# Minibinder mutations against an algal COX assembly protein

The binder covered two helical stretches and their connecting loop on the COX assembly mitochondrial protein of *Scenedesmus* sp. NREL 46B-D3. This surface offered a hydrophobic patch of isoleucine, alanine and tyrosine, bordered by charged side chains and exposed backbone.

Target sequence: MAAPVEVSRAAEDKLTYKLGLAAEVKCASLIQAYNGCAEGRTISAAWACRDAYRASQVCIAEYVNKPNIEEMKRRWVEAGRPQFPEWRLLMAGLVAPEHLTKVQRPQ

Starting 80-residue binder: SARLLAIVEGVIKLLEGILEKNKGNPKILRELKEHLIIIVAAHMNKLRRAKFTPEQQGAMRDQMRRLQKLMRMAKAIPDN

Predicted starting complex, target first:
């Protein structure tokens, strides 16, 4: 039996980044609330914006999570490890189609 | 902007120092984990939103790379 195929850290980071782009669309209002809270702060954001940060992270984690990343890795390997994958196919069923607006092309 | 780059440089050096000073103290690192993540995330977002001249873009990219490394280090801190 073939062993699971591992991917480089760079490849995993790119797959994770693409999931993150979908999450940015899904969670836009929560991310904006955190950014607004952090706008005029440097170190104090760690305390003053903690609740806003945590809320955004709960939303993001619905997309950017280990099961989704592992499935994208599997699909990417099965497709031949393409340099320019069809992102909507790699992410099909993992994210809502309306959240793919920022995942239009490989970067 | 030059002012943002100066602020972010100071924040990066502060966080690098905190991690180095406490690398042998897992209790302190666990207490700081979320604080570090929040601070790094805030400054990565500020760099993404700002406009930079071509002469500033090298420094900005270097800072983004260092913030990304700090984020990986902070997320690697064990929760227990």
């Amino acid at each position: 039996m073939a062993a699971p195929v591992e991917v480089s850290r760079a490849a995993e980071d790119k797959l994770t980044y693409k999931l993150g782009l979908a999450a940015e669309v899904k969670c836009a209002s929560l991310i904006q609330a955190y950014n607004g809270c952090a706008e005029g702060r440097t170190i104090s954001a760690a305390w003053a914006c903690r609740d806003a940060y945590r809320a955004s992270q709960v939303c993001i984690a619905e997309y950017v999570n280990k099961p989704n990343i592992e499935e994208m890795k599997r699909r990417w390997v099965e497709a031949g490890r393409p340099q320019f994958p069809e992102w909507r196919l790699l992410m099909a069923g993992l994210v809502a189609p309306e959240h793919l607006t920022k995942v239009q092309r490989p970067q | 902007s030059a002012r943002l780059l100066a602020i972010v440089e100071g924040v990066i050096k502060l966080l690098e120092g905190i991690l180095e000073k406490n690398k042998g103290n897992p209790k302190i690192l666990r207490e700081l984990k979320e604080h570090l993540i929040i601070i790094v995330a805030a400054h990565m977002n500020k760099l993404r939103r700002a406009k930079f001249t071509p002469e500033q873009q090298g420094a900005m990219r270097d800072q983004m790379r260092r913030l990304q490394k700090l984020m990986r280090m902070a997320k690697a801190i064990p929760d227990n």

The binder's second helix supplied most of the interface, while its first helix reached target I43. Binding was never measured, and every structure and outcome described here came from computational prediction. All mutations were in the binder, and each mutant was built on and compared with the best design so far. Target residues are always labelled as such.

## I39V and A41D

The I39V and A41D mutant was predicted to bind more tightly, and both mutations were kept. On helix 2, V39 preserved the isoleucine's contacts with target I43 and A46. Where A41 had only grazed target Y34, D41 hydrogen-bonded to it and rested against target Y34 and Y53, although I38 lost its packing with target Y34. Pairing a carboxylate with the tyrosine plausibly helped, but neither mutation was tested alone.

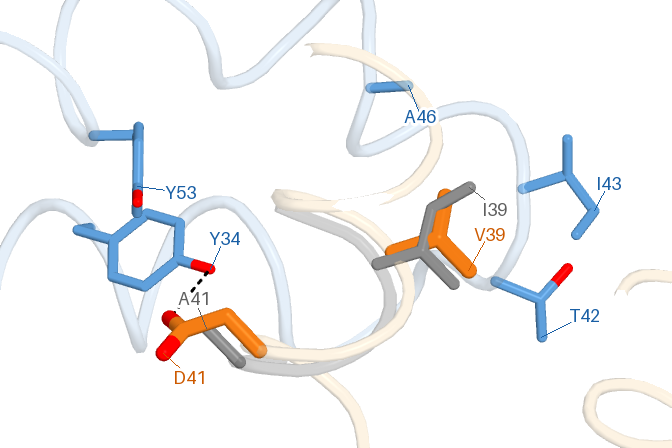
I39V and A41D beside target Y34, I43, A46 and Y53, with old side chains in gray, new ones in orange and target residues in blue. Each close-up shows one of several predicted models, with close polar atoms joined by dashes; the text counts only contacts that most of the models share.

## I38W and D41L

Combining I38W with D41L underperformed badly in silico, leaving no reliable placement for the binder. I38 had nestled among target A45, A46, R50 and Y53, where tryptophan may have been too bulky. Leucine also could not reproduce the hydrogen bond from D41 to target Y34.

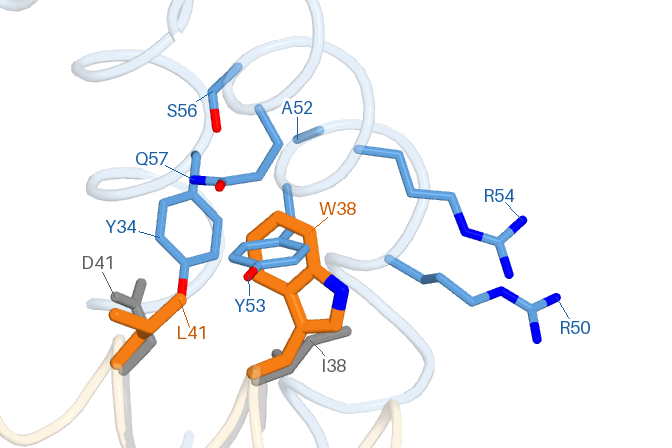
I38W and D41L superimposed on the earlier design's pose, near target Y34, R50, Y53 and R54.

## I38H and R49T

I38H with R49T came out far behind in the prediction, and the binding geometry was uncertain. R49 had only brushed target N35 at this stage, so the likelier cause was placing a polar ring in the largely nonpolar site that I38 had filled.

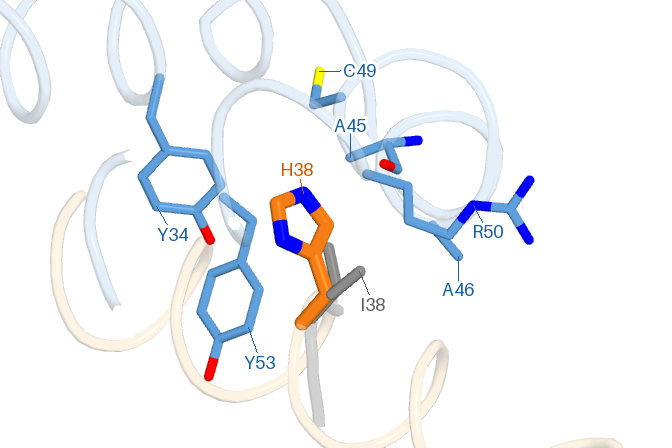
I38H overlaid on the earlier design's pose, among target Y34, A45, A46, R50 and Y53.

## V39F and H43Q

Much weaker binding was predicted for V39F with H43Q, and no dependable complex emerged. V39 had lain against target I43 and A46, and H43 against target T42. Phenylalanine may have crowded a site that accepted valine and isoleucine, though losing the histidine ring could also have mattered.

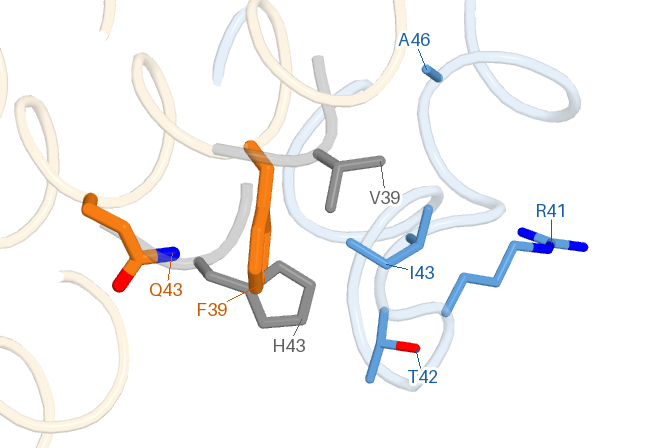
V39F and H43Q with target R41, T42, I43 and A46.

## E34Y and D41N

The mutant carrying E34Y and D41N fell far behind in the prediction and could not be positioned with confidence. Tyrosine removed the charge behind E34's salt bridge to target R54, while asparagine altered the hydrogen-bond partner of target Y34. Losing either carboxylate could have been responsible.

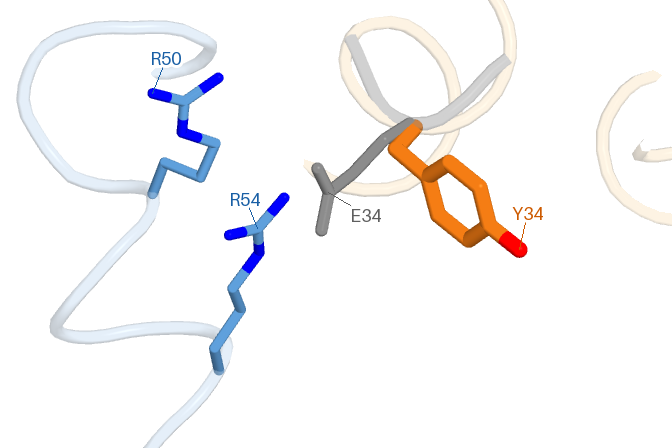
E34Y placed on the earlier design's pose, beside target R50 and R54.

## I7T and H35A

I7T with H35A outperformed the best design so far in silico, and both were carried forward. Position 7, on helix 1, remained only marginally in touch with target T42. A35 still met target W47 but gave up the histidine's hydrogen bond to it and its contact with target A46. That bond appeared dispensable, but the contacts did not explain the gain.

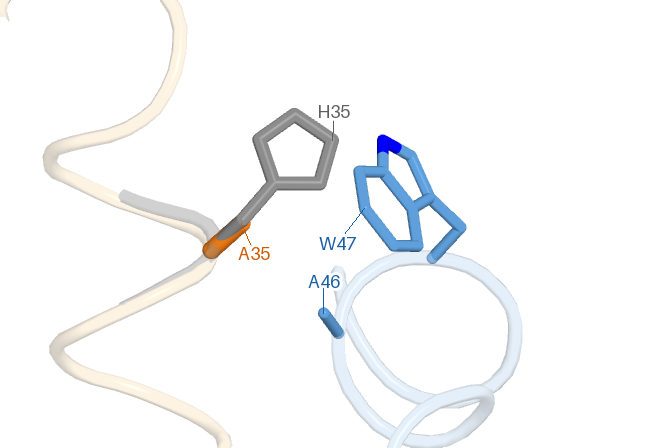
H35A next to target A46 and W47.

## I37V and K46R

With I37V and K46R, the binder was predicted to bind far more weakly. K46 had hydrogen-bonded to the backbone of target A38, E39 and R41 and leaned on target E39, whereas arginine kept only the bond to target R41. V37 actually made fuller contact with target Y53. The loss therefore probably arose at position 46, where lysine's compact ammonium group could fit among the carbonyls at the end of the target helix.

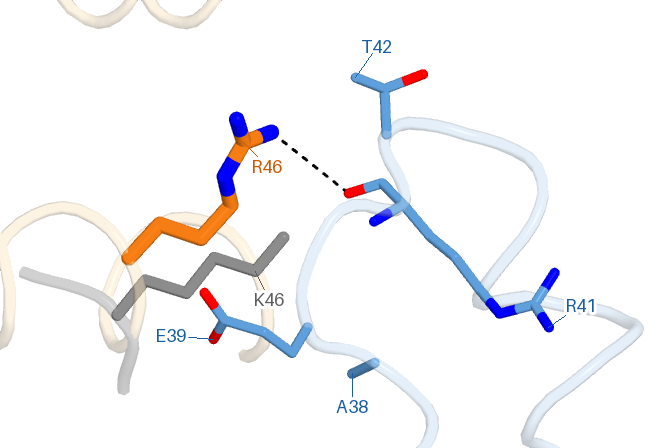
K46R with target A38, E39, R41 and T42.

## L14M and R49H

The pairing of L14M and R49H underperformed in silico. Methionine maintained the leucine's contact with target I43. By now, R49 was hydrogen-bonding to target N35 and forming a salt bridge with target E39. The shorter, mostly neutral histidine held neither, and K46 also lost its packing against target E39, suggesting that this polar edge had weakened.

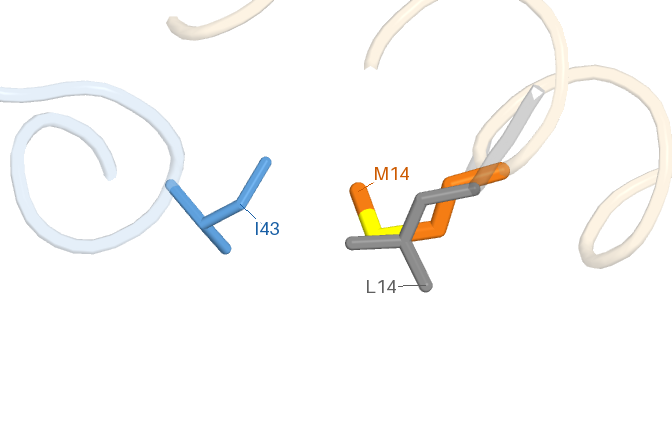
L14M beside target I43.

## L14Y and H43S

L14Y plus H43S came out behind in the prediction. Tyrosine still reached target I43, but the small serine let go of target T42, and V11 lost contact with target I43. Thinner packing around these neighbouring residues was a plausible cause.

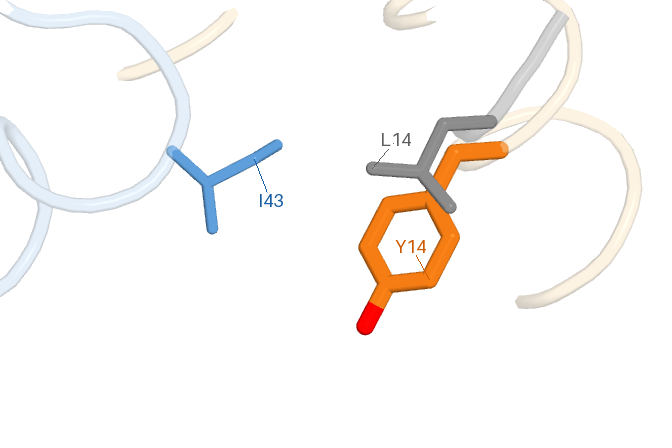
L14Y beside target I43.

## A35S and R49L

The A35S and R49L mutant was predicted to bind more weakly. S35 gained a hydrogen bond to target R50, while L49 lost the arginine's links to target N35 and E39. As with histidine at position 49, the missing polar contacts seemed the likeliest cost.

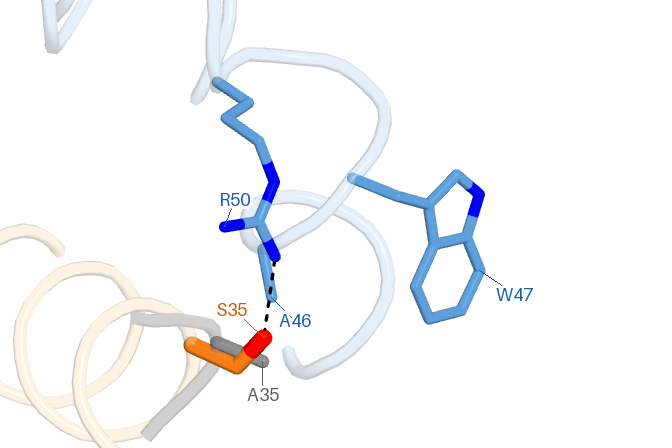
A35S near target A46, W47 and R50.

## N45S and R49D

Together, N45S and R49D underperformed severely in silico. Position 45 touched the target only lightly before and after. D49 lost the arginine's contacts and may have been repelled by target E39. The disruption spread along helix 2: D41 lost packing with target Y34, A42 its backbone hydrogen bond to that residue, and K46 its bond to target A38.

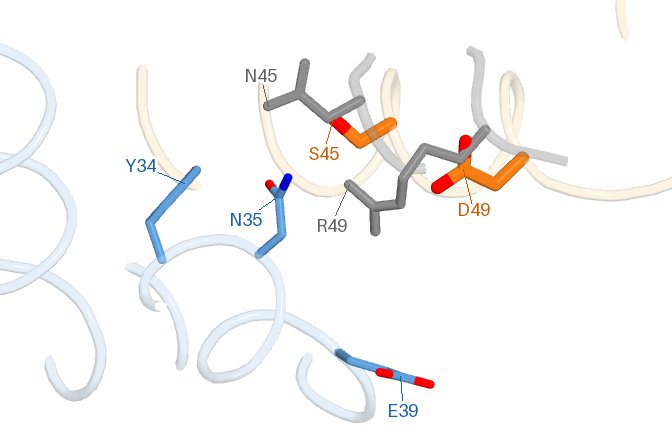
R49D and N45S with target Y34, N35 and E39.

## L14F and K75R

L14F with K75R came out ahead in the prediction and became the best design so far. F14 sat against target I43, as leucine had, and R75 on helix 3 gained a faint contact with target Y53. A broader nonpolar ring may have covered the isoleucine better, though its contribution was not isolated. Methionine and tyrosine had kept this contact too, but each had been paired with a mutation that lost contacts.

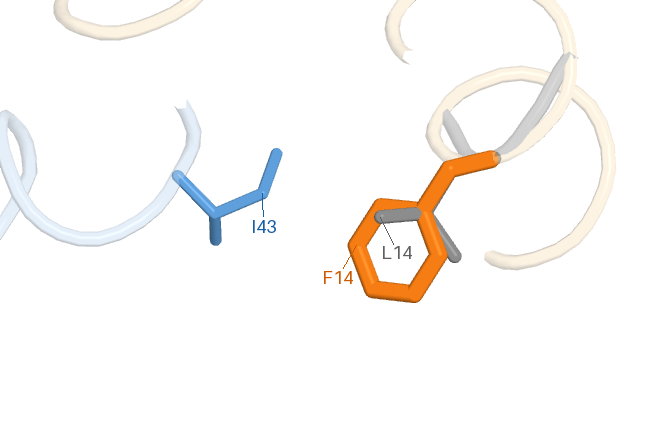
L14F beside target I43.

## V39I and A42L

Weaker binding was predicted for V39I with A42L. The restored I39 met target I43 and A46 just as valine had. L42 skimmed the surrounding surface but lost the backbone hydrogen bond to target Y34. I38 also lost its bond to target Y34 and its contact with target A45, and V11 slipped off target T42. The larger leucine may have propped the helix away from the target.

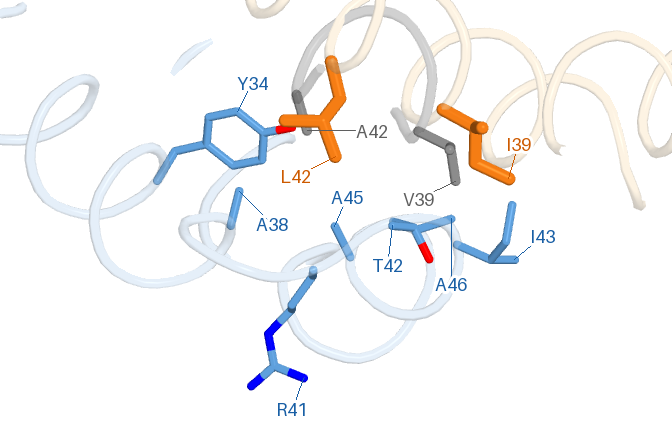
V39I and A42L among target Y34, A38, T42, I43, A45 and A46.

## L19F and Q68K

L19F with Q68K left predicted binding about unchanged and was not kept. Neither position, on helices 1 and 3 respectively, engaged the target steadily before or after. I38 lost its backbone hydrogen bond to target Y34 without evident cost.

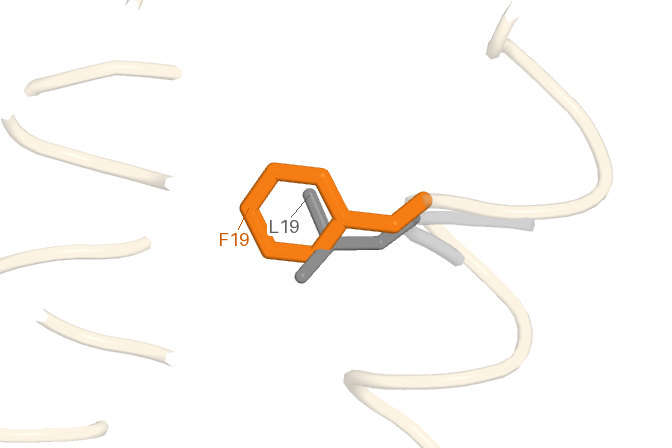
L19F, with no target residue near enough to show.

## L19F and D62E

The L19F and D62E mutant drew roughly level in silico and was set aside. Both positions stayed out of steady contact with the target, consistent with the neutral result.

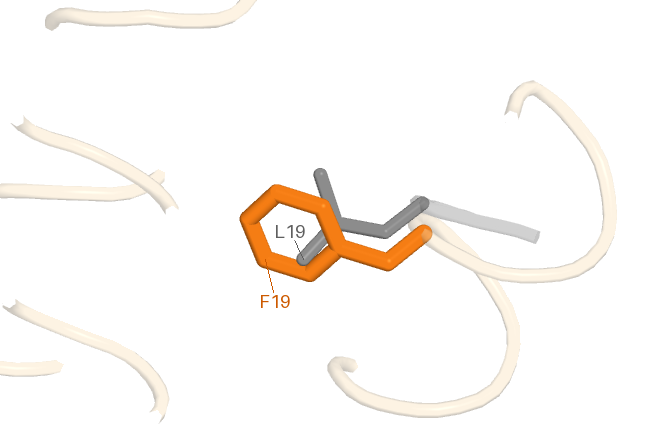
L19F, with no target residue within drawing range.

## A35P and Q57M

A35P with Q57M made little difference to the prediction and was not adopted. A35 by then only grazed target A46, whereas proline rested on target W47. Position 57 had no lasting target contact in either form. Proline often disrupts helices but seemed tolerated here.

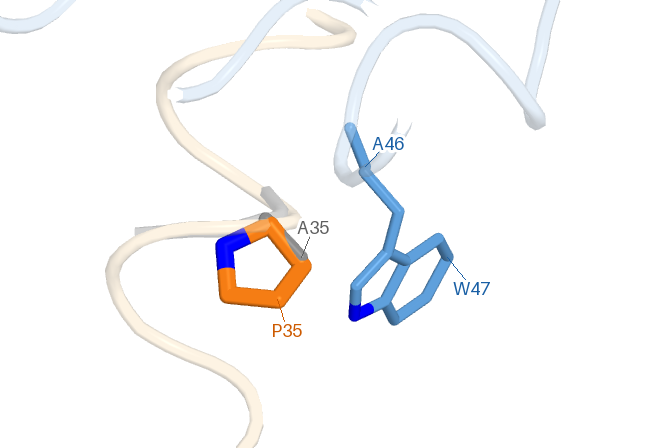
A35P next to target A46 and W47.

## The design with I7T, L14F, H35A, I39V, A41D and K75R

The best design overall carried these six mutations. It came out far ahead of the start in the prediction, with a confidently modelled interface.

Final sequence: SARLLATVEGVIKFLEGILEKNKGNPKILRELKEALIIVVDAHMNKLRRAKFTPEQQGAMRDQMRRLQKLMRMARAIPDN

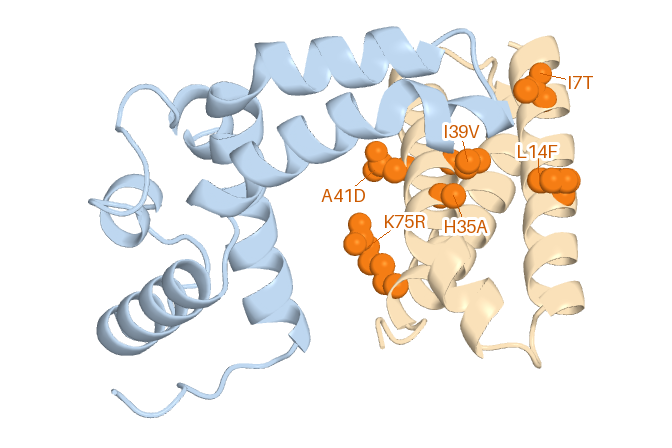
The final complex, with the target in pale blue, the binder in pale orange and side chains that differ from the start as orange spheres.

The predictions favored a helix with a compact hydrophobic centre, although paired mutations left each residue's role an inference. I38 fitted among target A45, A46, R50 and Y53, V39 met target I43 and A46, and a small A42 allowed close approach to target Y34. V11, F14 and H43 covered the patch formed by target T42 and I43.

Around that centre, they favored specific polar partners: E34 for target R54, D41 for target Y34, N45 for target N35, K46 for the backbone of target A38, E39 and R41, and R49 for target N35 and E39. They argued against rings at binder positions 38 and 39, bulk at 42, replacing H43 or K46, removing the acids at 34 and 41, and losing or reversing the positive charge at 49.